The surface this binder covers on the CHRD domain-containing protein from Janibacter is built from two stretches of chain. One supplies a valine, an aspartate, a glycine and a glutamine where a strand runs into a loop. The other presents a loop bearing tyrosine, histidine and threonine, flanked by an arginine and two acidic residues.

Target sequence: MRRATFVTAALAGAGVLAGASTAYATLAPRMHELAPDETGVLACHVAWDGAARAPVLDHREGSGCAGFTGASVDGQGRINVTHTYDPVVAIIVTPDEAAAGRGLTAGASGGSARTMLTVTDARVGRRLYLHTEGDADRVGSGSGWWLVITNDAR

Starting minibinder, 87 residues: MTPKEKILKNLKKAAKGDVSEKEIKKLGKAIMKNLKKMAKEAKEEGDEGNQDMLEHLYDKLEEIYKKGGSKEEYRKIFKSIKYALEN

Two binder helices meet this surface. On helix 3, M53 and H56 rest against target Y129, and H56 hydrogen-bonds to target R126 and D135. On helix 4, K76 forms a salt bridge with target E133, while S80 hydrogen-bonds to the backbone of target H131 and touches T132. Binder Y83 lies against target D74, G75 and H131 and hydrogen-bonds to the backbone of V73.

All structures and outcomes here are computed, not measured, so read every effect on binding as a prediction. Each mutant makes its changes to the binder that is the running best at that point.

With K76N+N87Y, predicted binding is far weaker than for the starting design. K76 had paired with target E133, while N87, in a binder loop, only grazed target G75. The mutant has no reliable bound arrangement. Losing the salt bridge is a plausible cause, but the bulky new tyrosine could also contribute.

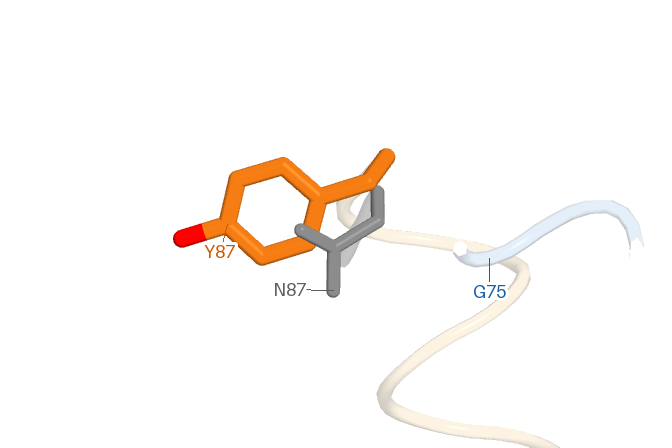
N87Y beside target G75, with the old side chain in gray, the new one in orange and target residues in blue. Each close-up shows one of several predicted models, with close polar atoms joined by dashes; a bond that most other predictions lack is treated as absent in the text.

D52N+L57K, on helix 3, ranks far lower than the start. D52 only brushed target Y129, as L57 did H131 and T132, yet the mutant cannot be placed on the target with confidence. Such light contacts explain little, though both changes make the binder more positive and one removes a hydrophobic side chain.

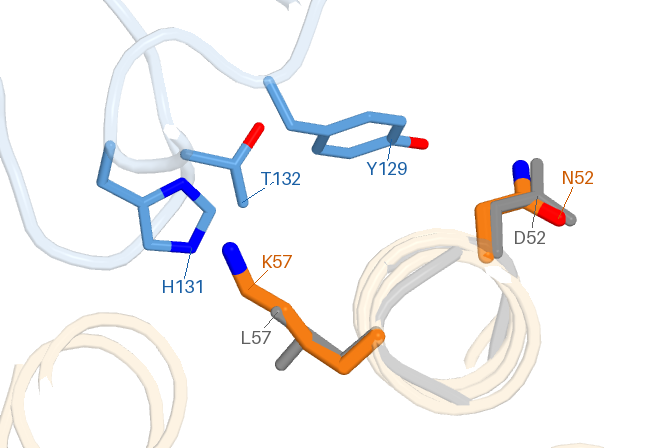
D52N+L57K laid onto the earlier design's pose, near target Y129, H131 and T132.

Y83F improves the modelled interface and becomes the running best. Removing the hydroxyl costs the hydrogen bond to the backbone of target V73, but the ring now rests against V73 as well as D74, G75 and H131. Perhaps that bond did not repay the cost of pulling a polar group out of water.

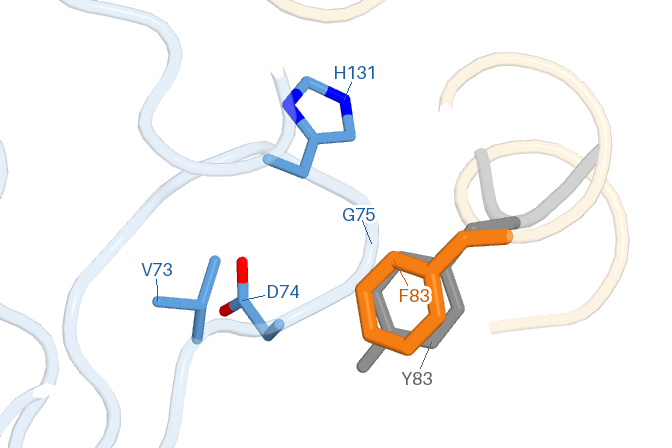
Y83F with target V73, D74, G75 and H131.

Adding S80E gives a mutant that ranks lower. Serine's hydrogen bond to the backbone of target H131 gives way to one with the backbone of E133, and contact with T132 remains. The glutamate sits close to the negative charge of E133, which probably repels it. Elsewhere, binder M53 gains contact with target Q76, and binder H56 loses its bond to target D135.

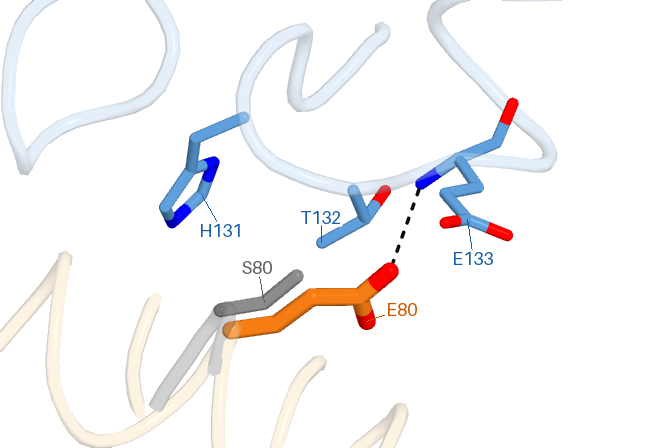
S80E alongside target H131, T132 and E133.

Under M53S+F83R, the modelled interface deteriorates sharply, leaving no dependable picture of the complex. Serine is much shorter than the methionine that leaned on target Y129, and arginine puts a charge where the ring covered target V73 through G75 and H131. Either loss of nonpolar packing could be responsible.

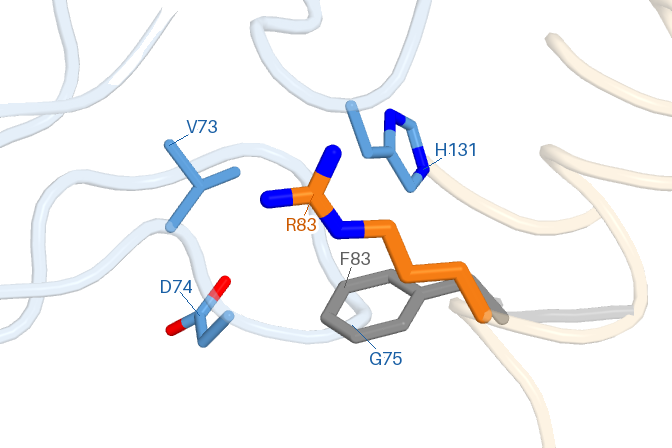
F83R with target V73, D74, G75 and H131.

S80Y+F83L makes predicted binding much weaker, and no convincing bound position emerges. Tyrosine may be too large for the spot where serine reached the backbone of target H131, while leucine lacks the flat face that F83 offered the target. The two effects cannot be separated here.

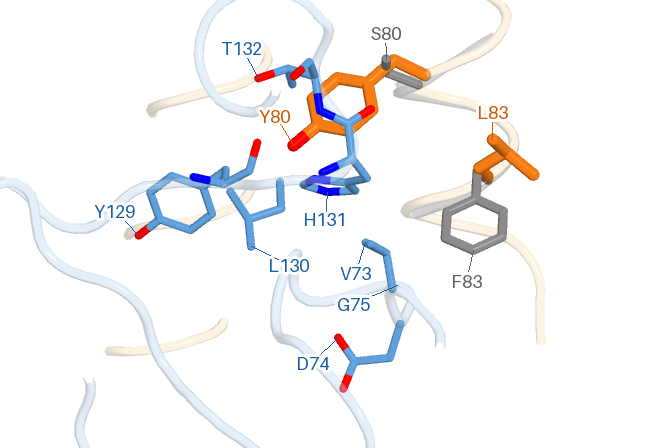
S80Y+F83L laid onto the earlier design's pose, with target V73 to G75 and Y129 to T132.

G49D, on helix 3, ranks far higher and joins Y83F in the running best. Both glycine and aspartate only skim target Q76, although binder M53 now settles against that residue. The contacts at position 49 do not explain so large a gain. Replacing a flexible glycine may steady the helix, or the negative charge may suit nearby target arginines.

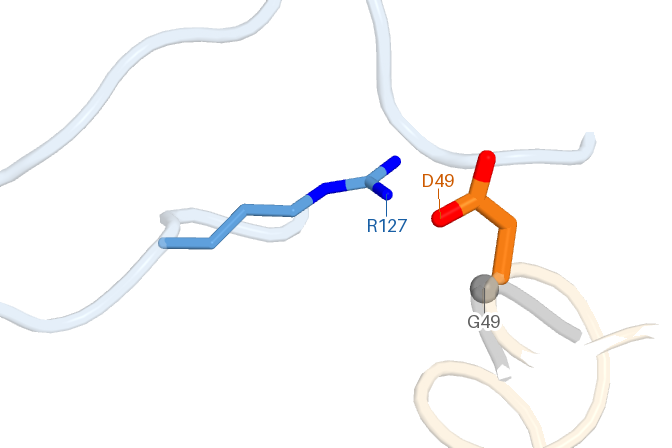
G49D shown with target R127.

Predicted binding is weaker with N87D. Where asparagine hardly reached target G75, aspartate presses against it and hydrogen-bonds to its backbone, but also brings a negative charge near target D74. Binder H56 gains a hydrogen bond to target T132, while target Q76 loses both its hydrogen bond with binder N50 and its contact with M53. Repulsion and these losses appear to outweigh the new bonds.

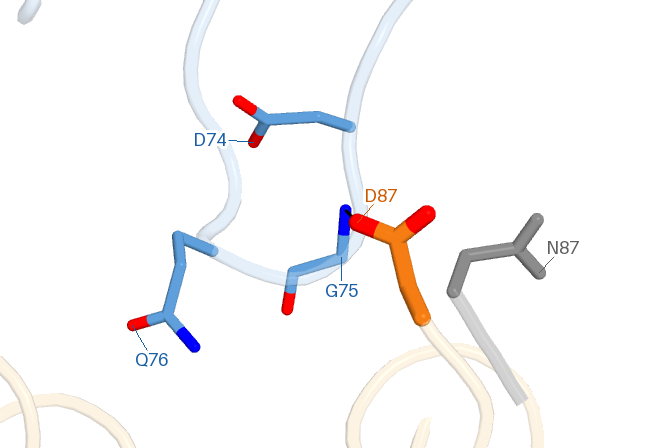
N87D near target D74, G75 and Q76.

M53I ranks far lower, with no trustworthy placement on the target. In the running best, methionine spans target Q76, Y129 and H131, linking both stretches of the site. Isoleucine is also hydrophobic, but it is shorter and branches near the backbone, which suggests that reach and flexibility matter here.

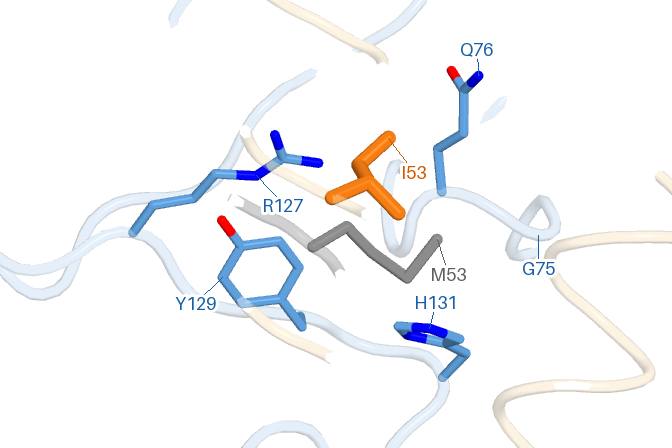
M53I among target G75, Q76, R127, Y129 and H131.

S80E, now tried with G49D in place, makes the modelled interface deteriorate steeply. Glutamate again keeps contact with target T132 and trades the backbone hydrogen bond at H131 for one at E133. This time no close approach of like charges appears, so repulsion alone is unlikely to explain both results. The shared problem may be losing serine's compact fit against H131.

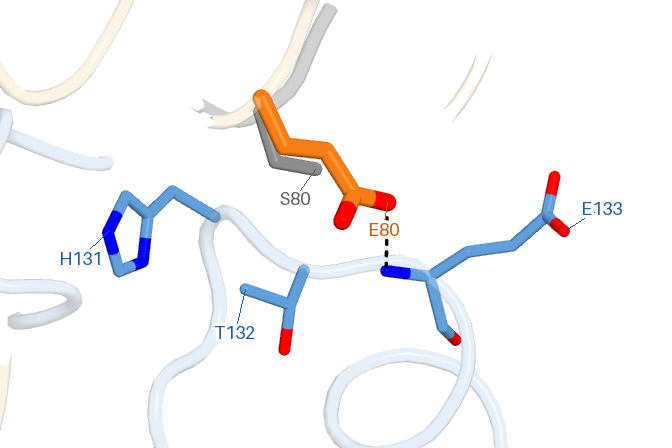
S80E with target H131, T132 and E133.

For L57G+A84I, predicted binding is far weaker and the binder's position becomes uncertain. L57 lightly touched target H131 and T132, and A84 did the same with G75 and H131. Glycine could loosen helix 3, or isoleucine could crowd the target from helix 4, but neither change is isolated.

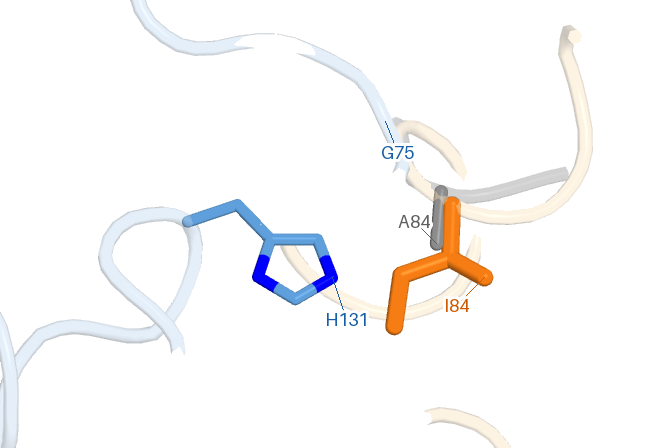
A84I laid onto the earlier design's pose, beside target G75 and H131.

N50D+K60M ranks higher, and both helix 3 changes are carried forward. Aspartate keeps the hydrogen bond that asparagine made to target Q76. Lysine had no lasting contact with the target, whereas methionine lies against T132, whose methyl group offers a nonpolar partner. That packing is an appealing explanation, although the new charge at position 50 may matter too.

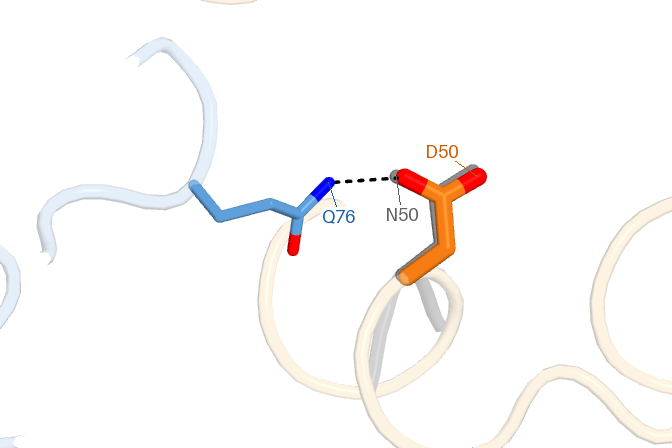
N50D beside target Q76.

With K76H, the modelled interface deteriorates. Histidine still touches target E133, but a hydrogen bond replaces lysine's salt bridge. Histidine is mostly uncharged at neutral pH, so the result suggests that this glutamate is better matched by a full positive charge.

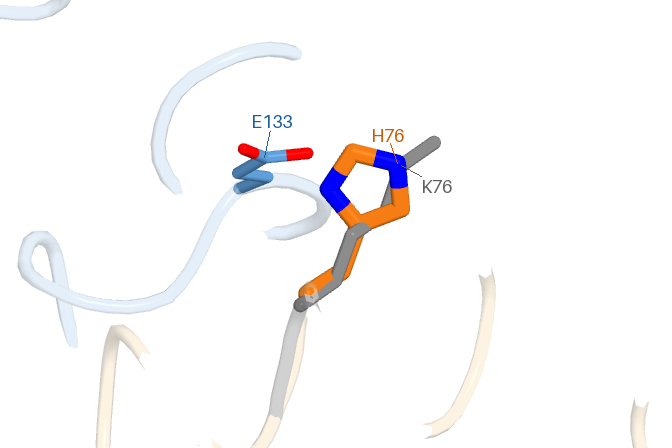
K76H next to target E133.

A84Q leaves predicted binding much weaker. Alanine sat just within reach of target G75 and H131, and with glutamine the complex has no well-defined arrangement. There may simply be little room here, a reading that also fits the earlier mutant containing A84I.

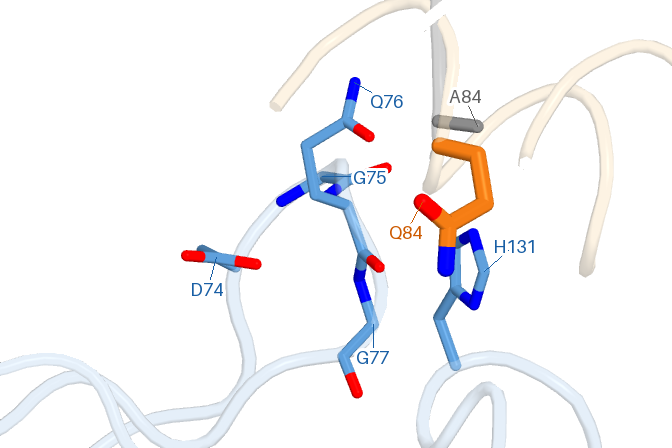
A84Q laid onto the earlier design's pose, with target D74 to G77 and H131.

M60I ranks about the same, so the running best keeps methionine. Both side chains rest on target T132, suggesting that this position accepts different hydrophobic shapes. Binder D49 gains a salt bridge with target R78, and binder H56 a hydrogen bond to target D135, without a clear net benefit.

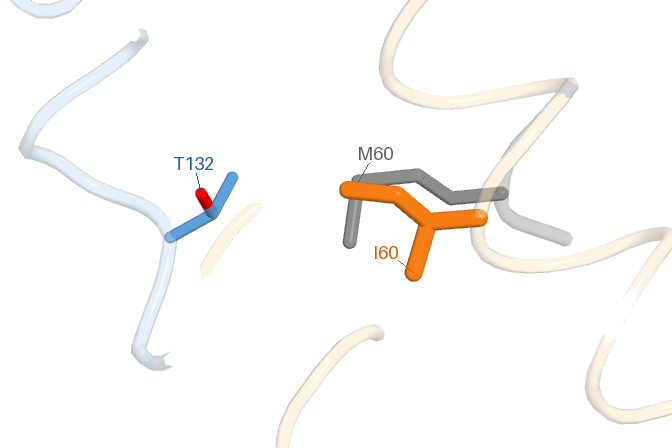
M60I beside target T132.

The best design overall carries G49D+N50D+K60M+Y83F. It ranks far higher than the start, and its interface is predicted with confidence.

Final sequence: MTPKEKILKNLKKAAKGDVSEKEIKKLGKAIMKNLKKMAKEAKEEGDEDDQDMLEHLYDMLEEIYKKGGSKEEYRKIFKSIKFALEN

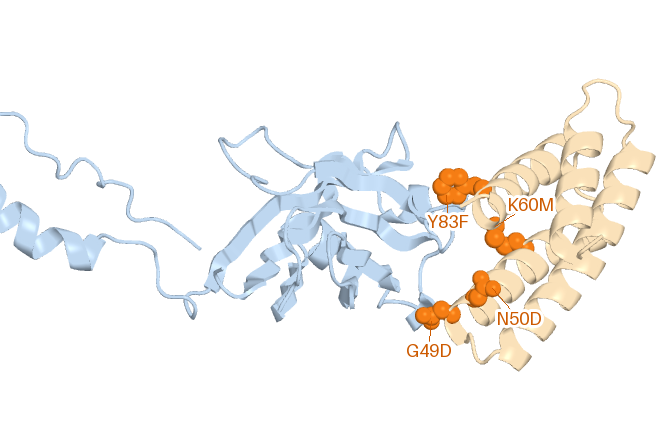
The whole final complex, with the target in pale blue, the binder in pale orange and side chains that differ from the start as orange spheres.

Against this target, the predictions favor nonpolar packing supported by a few well-placed polar contacts. On binder helix 4, that means phenylalanine at 83 over target V73, D74, G75 and H131, a small hydrogen-bonding serine at 80 for the backbone of H131, and a positive lysine at 76 for E133. Position 84 appears best kept small.

On helix 3, they favor a long, flexible methionine at 53 across target Q76, Y129 and H131. Binder H56 also rests on Y129, though it is never varied. Aspartate is preferred to glycine at 49. Aspartate at 50, bonded to target Q76, is favored in combination with methionine or isoleucine at 60 against T132.

The changes to avoid, by these predictions, are glutamate at 80, aspartate at 87 near target D74, isoleucine at 53, added bulk at 84 and loss of the positive charge at 76. Arginine or leucine at 83 and the replacements at 52 and 57 also call for caution, although they appear only in paired changes.